The target is an AMP-activated protein kinase glycogen-binding domain-containing protein from a Thermoplasmatota archaeon.

Target sequence, possibly a single domain: MGRKGYKMKEDTVVFILEDHLDADEVFVVGNFMGWESGEKDWRMELVDGHWELEVEKDRLSGGFDEFTFVVDGEWLDADKDAENVNYCAGHGYRYVIE

Starting antibody Fv, with each chain numbered sequentially: VH: EVQLVESGGGLVQPGGSLRLSCAASGFTFRSYIDHWVRQAPGKGLEWVASIYVNYGDTYYADSVKGRFTISADTSKNTAYLQMNSLRAEDTAVYYCARDSGINMEYWGQGTLVTVSS VL: DIQMTQSPSSLSASVGDRVTITCRASQRVNRNDEVAWYQQKPGKAPKLLIYSNSRLLSGVPSRFSGSRSGTDFTLTISSLQPEDFATYYCQQYGYGPQLTFGQGTKVEIK

Predicted starting complex, target first:
């Protein structure tokens, strides 16, 4: 149990997906970029056994943010056992940044 | 081509039961939410129930709790709405809709349920 | 429970007019409250137009737009076309398991 999907640094946020290592492409989607799948700036890179994307904090909305991952065109459910997960009938399980 | 097709609507007496089906085809997403949304004749849209298919979590509008059960059989790509203890106010066209991450992007054409003595 | 009060309930307008439809949420849950807009023509299933308050679904004409100010959500059609004759619904879906549709706004073309 604990927070999943990201690490907060001083000036950046690092999105992390530790699964789906055989995927061709993984994207971050969230309220801060309008939930648009396949956006170039939100494509993750496979680094040392996990998917990773580091962005400046000013790319976020600066408050309560929600996100998930899209793996080869499929939207992932956030891990509902994690501490930082919301459910919305329109969007399913999503990770929370606060 | 993606498609949702509802079936199972019909005429039923108050207190009766009916089961609706929503057959899906052409979808490749493994994570999605199926919804039932109804529309009484001449009225607006009313959300009825949702199932988060991957986890089996279900959610209901207060007006149907205890009487309706949503379920899914992923091996048949089909969602169901079991409607028990039907009332006249349940008369509506019932749509199924699928949310693959944006909102209810995909809709069937609806099946009519008439509850009348 | 969040109620969505949609106004007006109906309107008549000429081709080329700017049309505005408003939904008001009964309360604000958090800053990520989200609204979708649907179009429904007689005898047809609803069609999603806008999600996340302002994002157009692919294939939706650019004359449609959505915006938010506090608990007020607005659908705008910048230049009404004959094919826009329909009923429009807002739908709140931002936080929690309940979904709520507005009552609908019927748009009639003169």
């Amino acid at each position: 149990m604990g927070r999943k999907g990201y690490k907060m640094k001083e000036d950046t946020v690092v999105f992390i997906l530790e699964d789906h290592l055989d995927a061709d492409e993984v994207f971050v989607v969230g309220n801060f970029m309008g939930w648009e799948s396949g956006e170039k700036d939100w494509r993750m890179e496979l680094v040392d056994g996990h998917w990773e994307l580091e962005v400046e904090k000013d790319r976020l909305s600066g408050g309560f943010d929600e996100f998930t991952f899209v793996v080869d065109g499929e939207w992932l459910d956030a891990d509902k056992d994690a501490e930082n997960v919301n459910y919305c009938a329109g969007h399913g399980y999503r990770y929370v940044i606060e | 081509e993606v498609q949702l097709v509802e079936s199972g609507g019909g005429l039923v007496q108050p207190g009766g039961s009916l089961r609706l089906s929503c057959a899906a085809s052409g979808f490749t997403f493994r994570s999605y939410i199926d919804h039932w949304v109804r529309q009484a004749p001449g009225k607006g849209l009313e959300w009825v129930a949702s199932i988060y298919v991957n986890y089996g979590d279900t959610y209901y509008a207060d007006s149907v709790k205890g009487r309706f059960t949503i379920s899914a059989d992923t091996s048949k790509n089909t969602a169901y709405l079991q409607m028990n203890s039907l009332r006249a106010e349940d008369t509506a066209v019932y749509y199924c809709a699928r949310d693959s991450g944006i909102n209810m992007e995909y809709w069937g054409q609806g099946t009519l349920v008439t509850v009348s003595s | 429970d969040i109620q969505m009060t949609q106004s007006p309930s109906s309107l008549s307008a000429s081709v080329g007019d700017r049309v505005t439809i408003t939904c008001r949420a009964s309360q604000r849950v958090n800053r990520n409250d989200e609204v979708a807009w649907y179009q429904q023509k007689p005898g047809k299933a609803p069609k999603l137009l806008i999600y996340s308050n302002s994002r157009l679904l692919s294939g939706v004409p650019s004359r449609f737009s959505g915006s938010r100010s506090g608990t007020d959500f607005t659908l705008t059609i910048s230049s009404l076309q004959p094919e826009d004759f329909a009923t429009y619904y807002c739908q709140q879906y931002g936080y929690g398991p309940q979904l709520t549709f507005g009552q609908g706004t019927k748009v009639e073309i003169k």

Every structure and binding outcome described here is a computational prediction, not a measurement.

## Trial 1: light L99D

Light L99, in CDR-L3, rests against target A89. With aspartate there, predicted binding is weaker, and the start remains the running best. The complex cannot be modelled reliably, but a charge probably sits poorly against alanine's methyl group.

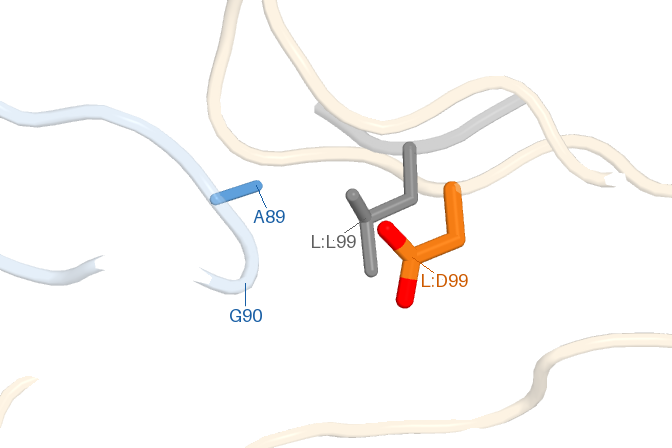
Light L99D beside A89 and G90, with the old side chain gray, the new one orange and target residues blue. In every panel, a dashed line is a polar contact in that particular model; the text counts only contacts that most of the models share.

## Trial 2: light R55N

In CDR-L2, light R55 hydrogen-bonds to the backbone of target M33 and leans on G34. Predicted affinity rises with asparagine, making this the running best.

Light N55 bonds to the target's G34 backbone instead. Heavy I102 now meets target W75 and light S52 meets W35, while some heavy-chain packing on target A89 and G90 disappears. The shorter side chain may let the antibody settle closer to the two tryptophans.

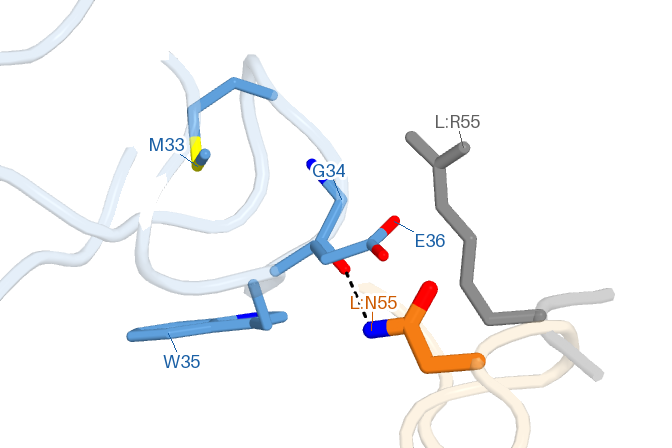
Light R55N with target M33, G34, W35 and E36.

## Trial 3: light G94T and L99I

Both substitutions fall in CDR-L3, where light G94 grazes target C88 and H91, and light L99 lies against A89 and G90. Computed binding holds about steady, and neither is kept. The threonine skims target C88, the isoleucine retains A89, and light Y93 gains a backbone bond to A89. Unlike aspartate, isoleucine preserves a nonpolar contact, which may explain why it is tolerated.

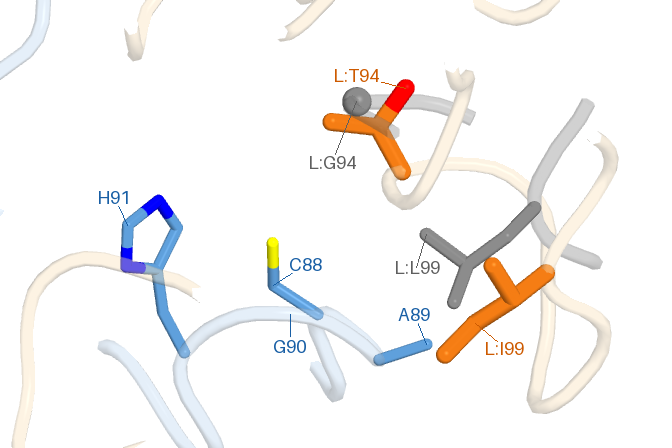
Light G94T and L99I with target C88 through H91.

## Trial 4: heavy F29Y

Tyrosine adds a hydroxyl to a CDR-H1 ring that sits against target E74. Predicted affinity barely moves, so the running best stands. The new ring makes the same contact, suggesting the hydroxyl adds little. Elsewhere, light N32 loses its hydrogen bond to target N31.

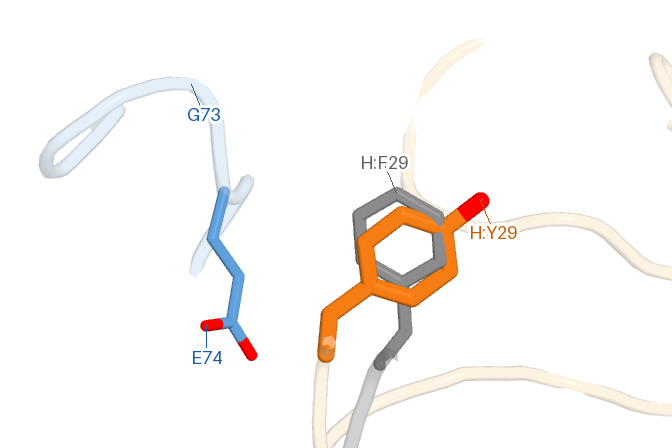
Heavy F29Y near target G73 and E74.

## Trial 5: heavy I33N and Y55F

Heavy I33 in CDR-H1 touches target H91. Heavy Y55 in CDR-H2 lies against target K80 and Y93 and hydrogen-bonds to the backbone of A78 and K80. Replacing both sends computed binding down, and the pair is dropped. No dependable arrangement emerges. The cost could come from losing isoleucine's nonpolar surface, tyrosine's hydroxyl, or both.

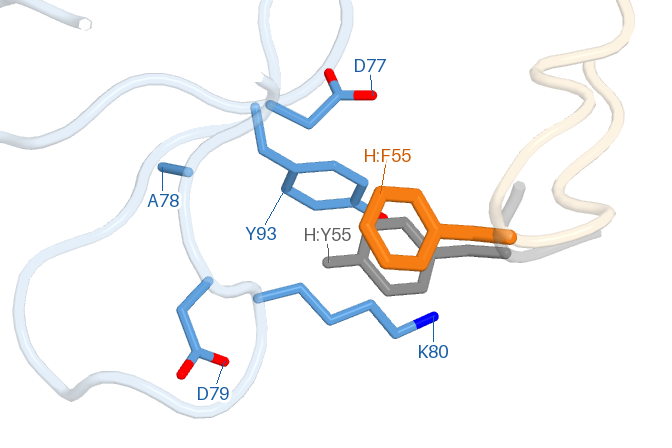
Heavy Y55F with target D77 through K80 and Y93.

## Trial 6: heavy N54R

Heavy N54, in CDR-H2, hydrogen-bonds to target D77. The arginine version is about level by the score and is set aside. It forms a salt bridge with D77, but losses elsewhere, including light N32's bonds to target N31 and F64, may cancel the benefit.

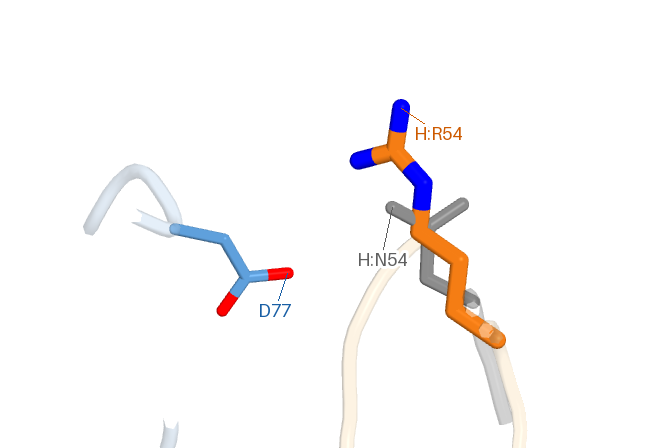
Heavy N54R beside target D77.

## Trial 7: heavy S31E

Heavy S31 also hydrogen-bonds to target D77, reaching from CDR-H1. Glutamate leaves predicted binding much the same, and serine stays. The new residue bonds to D77's backbone while bringing two negative charges together, effects that plausibly offset each other.

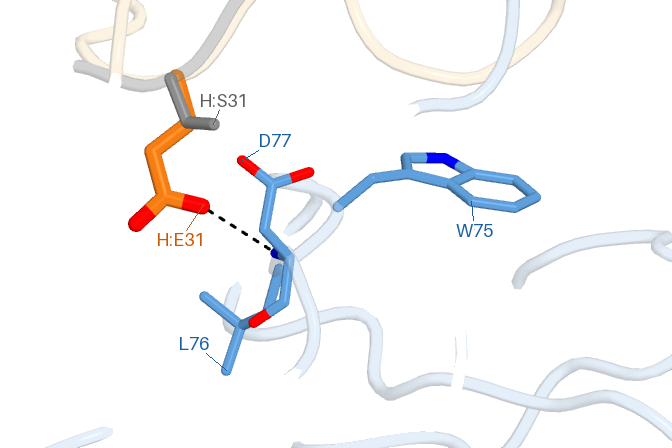
Heavy S31E with target W75, L76 and D77.

## Trial 8: light E34I

Light E34, in CDR-L1, touches and hydrogen-bonds to target W35 and H91, forms a salt bridge with R94, and lies near the acidic E66. With isoleucine, predicted affinity falls sharply, and the substitution is rejected. The modelled placement is too uncertain to read, but a hydrocarbon side chain can supply neither hydrogen bonds nor charge. That loss likely outweighs any relief from repulsion by E66.

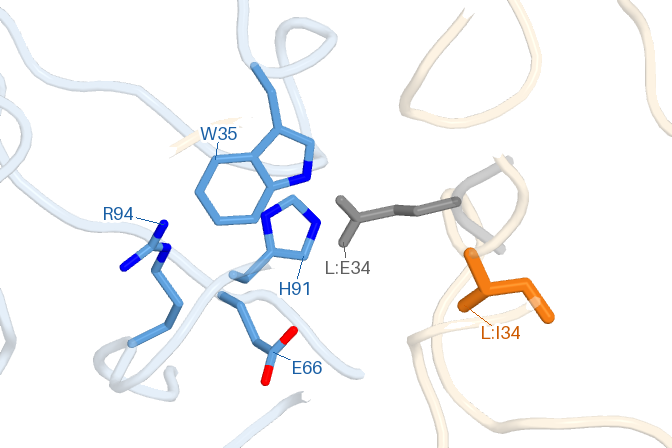
Light E34I among target W35, E66, H91 and R94.

## Trial 9: heavy Y52F and light S52A

Heavy Y52, in CDR-H2, nestles among target D77, Y87, G92 and Y93, hydrogen-bonding to D77. Light S52, in CDR-L2, touches target W35. With both hydroxyls removed, predicted binding is stronger, and the pair joins the running best.

The phenylalanine still packs against target D77, Y87 and Y93, and the alanine against W35. Heavy N103 gains a backbone bond to target G90. These sites may value packing over hydroxyl groups, though neither substitution can be credited alone.

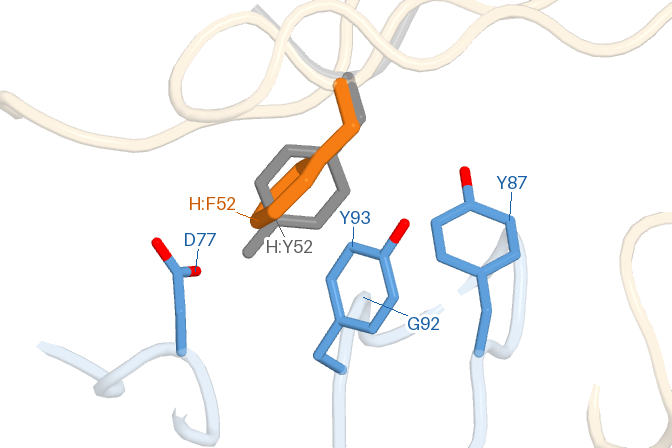
Heavy Y52F with target D77, Y87, G92 and Y93.

## Trial 10: heavy S31N and G101A

Heavy S31 bonds to target D77, and heavy G101 in CDR-H3 bonds to target H91 through its own backbone. The double substitution is inferior by the score and is discarded. The asparagine's backbone bonds to target E74, while the alanine keeps H91 and adds W75. However, heavy N54 loses its bond to target D77 and heavy N103 its bond to G90, which may outweigh the additions.

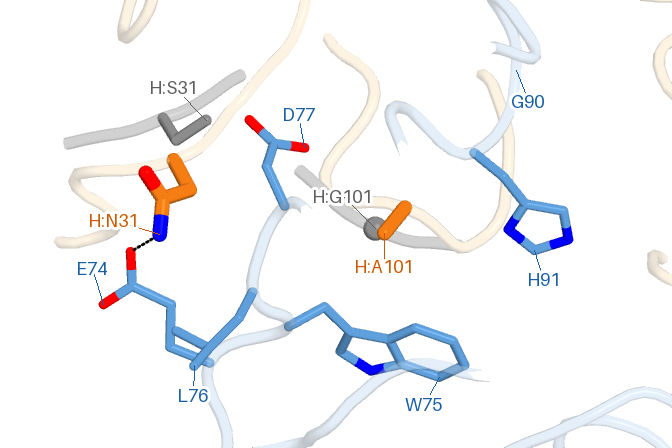
Heavy S31N and G101A with target E74 through D77, G90 and H91.

## Trial 11: heavy F52M and Y55Q

Two CDR-H2 rings become flexible chains. Heavy F52 contacts target D77, Y87 and Y93, while heavy Y55 contacts K80 and Y93 and bonds to the A78 and K80 backbone. Computed binding goes down, leaving the running best unchanged. Much of the packing survives, but methionine misses D77 and glutamine makes neither backbone bond. As in trial 5, losing the tyrosine hydroxyl is a possible cause, though it is not isolated.

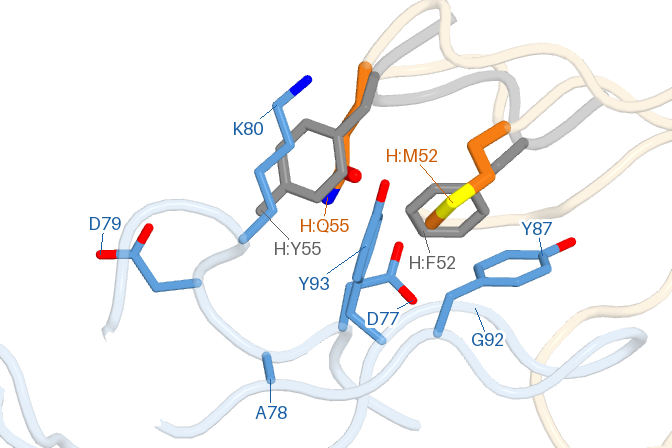
Heavy F52M and Y55Q with target D77 through K80, Y87, G92 and Y93.

## Trial 12: heavy D99E

Heavy D99, in CDR-H3, only brushes target A89, G90 and H91. Lengthening it by one carbon makes predicted binding far weaker, so aspartate stays. Glutamate presses on target G90, and two backbone bonds vanish: heavy N103 to target G90 and light G96 to target A89. The extra length may wedge the main chains apart.

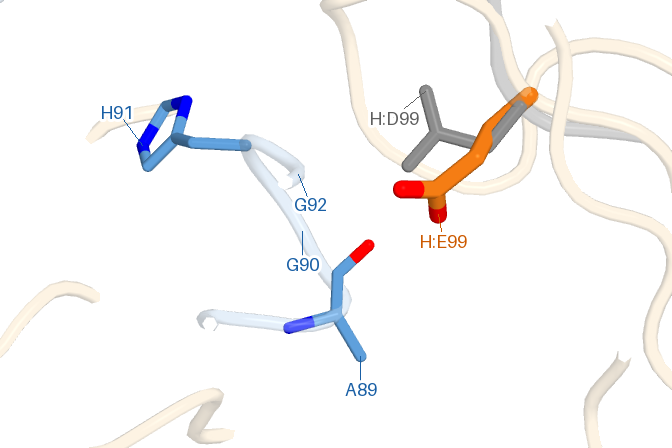
Heavy D99E beside target A89 through G92.

## Trial 13: heavy F29S

In the running best, heavy F29 makes only glancing contact with target E74. Predicted affinity falls with serine, which is not kept. Serine hydrogen-bonds to E74, but heavy F52 loses target Y87 and heavy N103 loses its bond to G90. Since tyrosine is tolerated here, a large ring may help support the binder's loop.

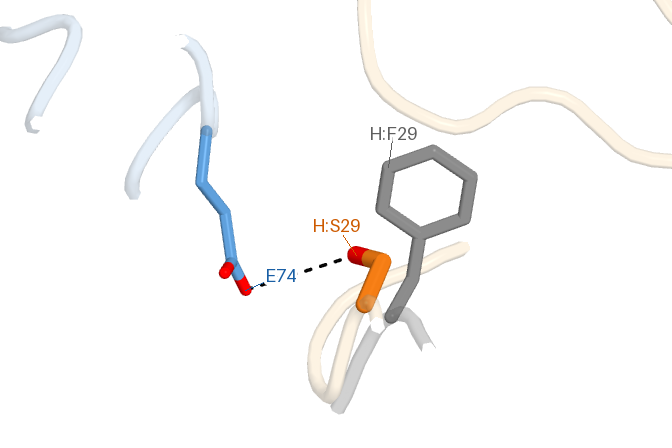
Heavy F29S beside target E74.

## Trial 14: light N30D

Light N30, in CDR-L1, has no consistent contact with the target. Computed binding is essentially unchanged with aspartate, and the running best stands. The new residue also finds no steady partner. Heavy N103's bond to target G90 disappears here too, so that loss alone is unlikely to explain the earlier declines.

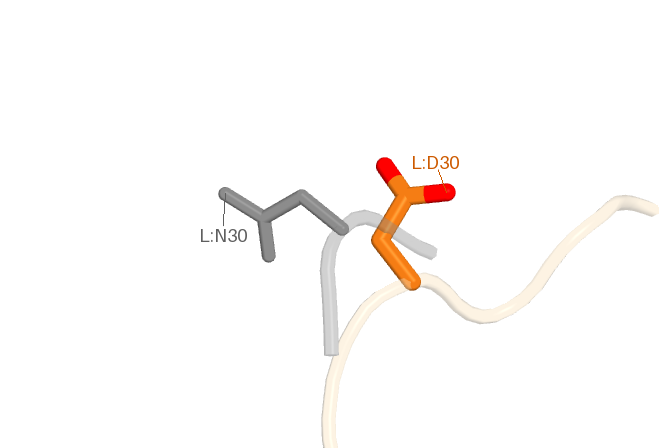
Light N30D, with no target residue near enough to draw.

## Trial 15: heavy F52D and light Y93S

Heavy F52 rests on target D77, Y87 and Y93, while light Y93 in CDR-L3 covers target G90 and H91. With both rings replaced, the design is superior by the score and becomes the running best.

Light S93 hydrogen-bonds to target H91. New packing joins heavy I33 to target H91, heavy Y55 to D77, and light Y51 to W75, although other contacts lapse. Heavy D52 sits near the like-charged target D77, which does not explain a gain. Smaller residues may let their neighbors fit more closely, but the two effects cannot be separated.

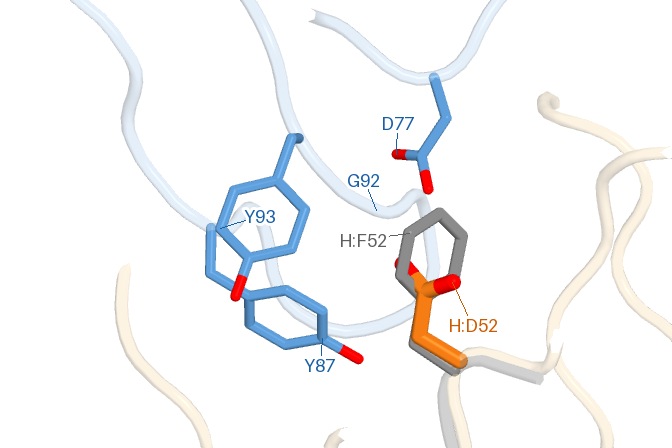
Heavy F52D with target D77, Y87, G92 and Y93.

## Trial 16: heavy Y59F and light P97N

Heavy Y59 in CDR-H2 leans on target Y87, and light P97 in CDR-L3 skims Y87 and A89. Predicted affinity stays about level, and neither substitution is adopted. Both new residues repeat the old contacts, suggesting that the hydroxyl and the proline contribute little.

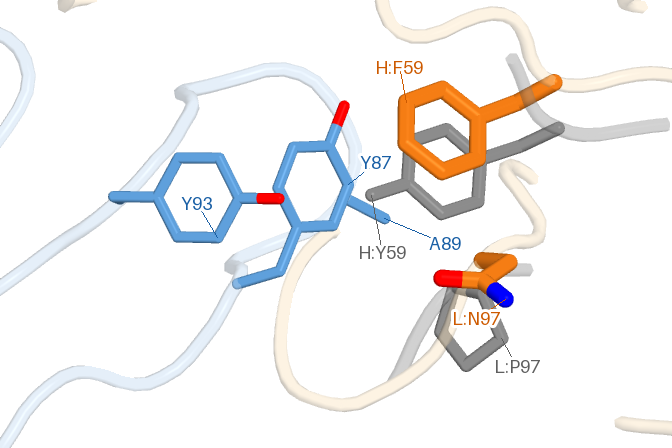
Heavy Y59F and light P97N near target Y87, A89 and Y93.

## Trial 17: heavy D52G

Glycine removes the heavy D52 side chain and its negative charge beside target D77. Computed binding goes down, so aspartate is retained. Glycine makes no lasting target contact, and light Y51 loses target W75, though heavy D57 gains packing on target Y93. A gap or a floppier loop may cost more than the repulsion does.

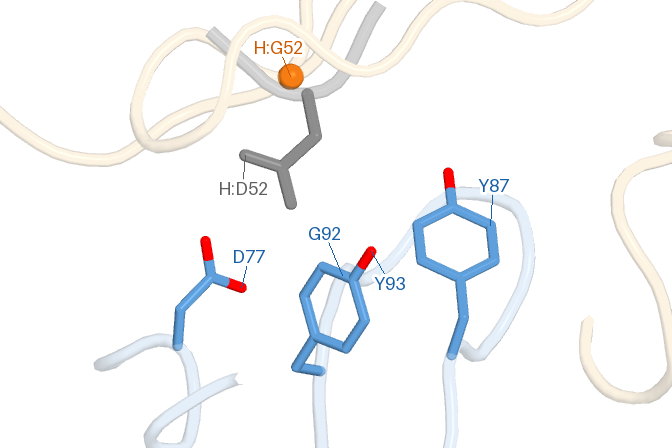
Heavy D52G with target D77, Y87, G92 and Y93.

## The resulting design

The overall best comes from trial 15 and carries heavy Y52D with light S52A, R55N and Y93S. Its predicted binding is far stronger than the start's, with moderate confidence in the modelled interface.

Final sequence: VH: EVQLVESGGGLVQPGGSLRLSCAASGFTFRSYIDHWVRQAPGKGLEWVASIDVNYGDTYYADSVKGRFTISADTSKNTAYLQMNSLRAEDTAVYYCARDSGINMEYWGQGTLVTVSS VL: DIQMTQSPSSLSASVGDRVTITCRASQRVNRNDEVAWYQQKPGKAPKLLIYANSNLLSGVPSRFSGSRSGTDFTLTISSLQPEDFATYYCQQSGYGPQLTFGQGTKVEIK

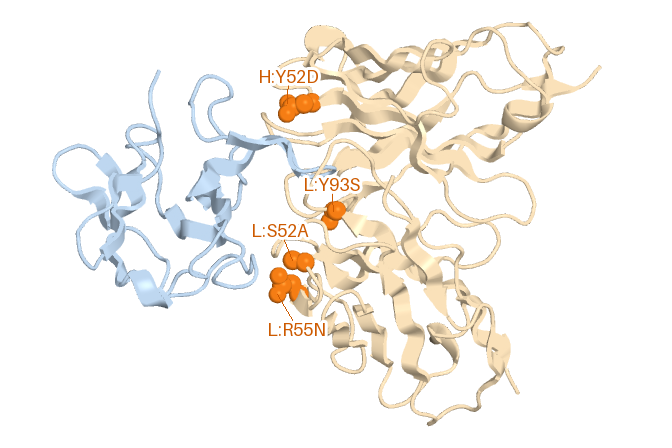
The final complex, with the target pale blue, the binder pale orange and side chains that differ from the start as orange spheres.

## What this target wants

Around target G34, W35 and H91, the predictions favor glutamate at light 34 for its polar contacts and asparagine over arginine at light 55. Small residues at light 52 and 93 also appear suitable, though each is tested only in a pair. Target A89 and G90 seem to call for a close fit, with nonpolar leucine or isoleucine at light 99 and a short aspartate at heavy 99.

Near target D77, K80 and Y93, the models favor keeping tyrosine at heavy 55 for packing and backbone bonds, again on paired evidence. Heavy 52 can hold a ring or, alongside light S93, aspartate. Heavy 29, by target E74, does best as an aromatic.

The predictions argue most strongly against a nonpolar replacement at light 34 or a longer acid at heavy 99. They also disfavor a negative charge at light 99, serine at heavy 29 and glycine at heavy 52.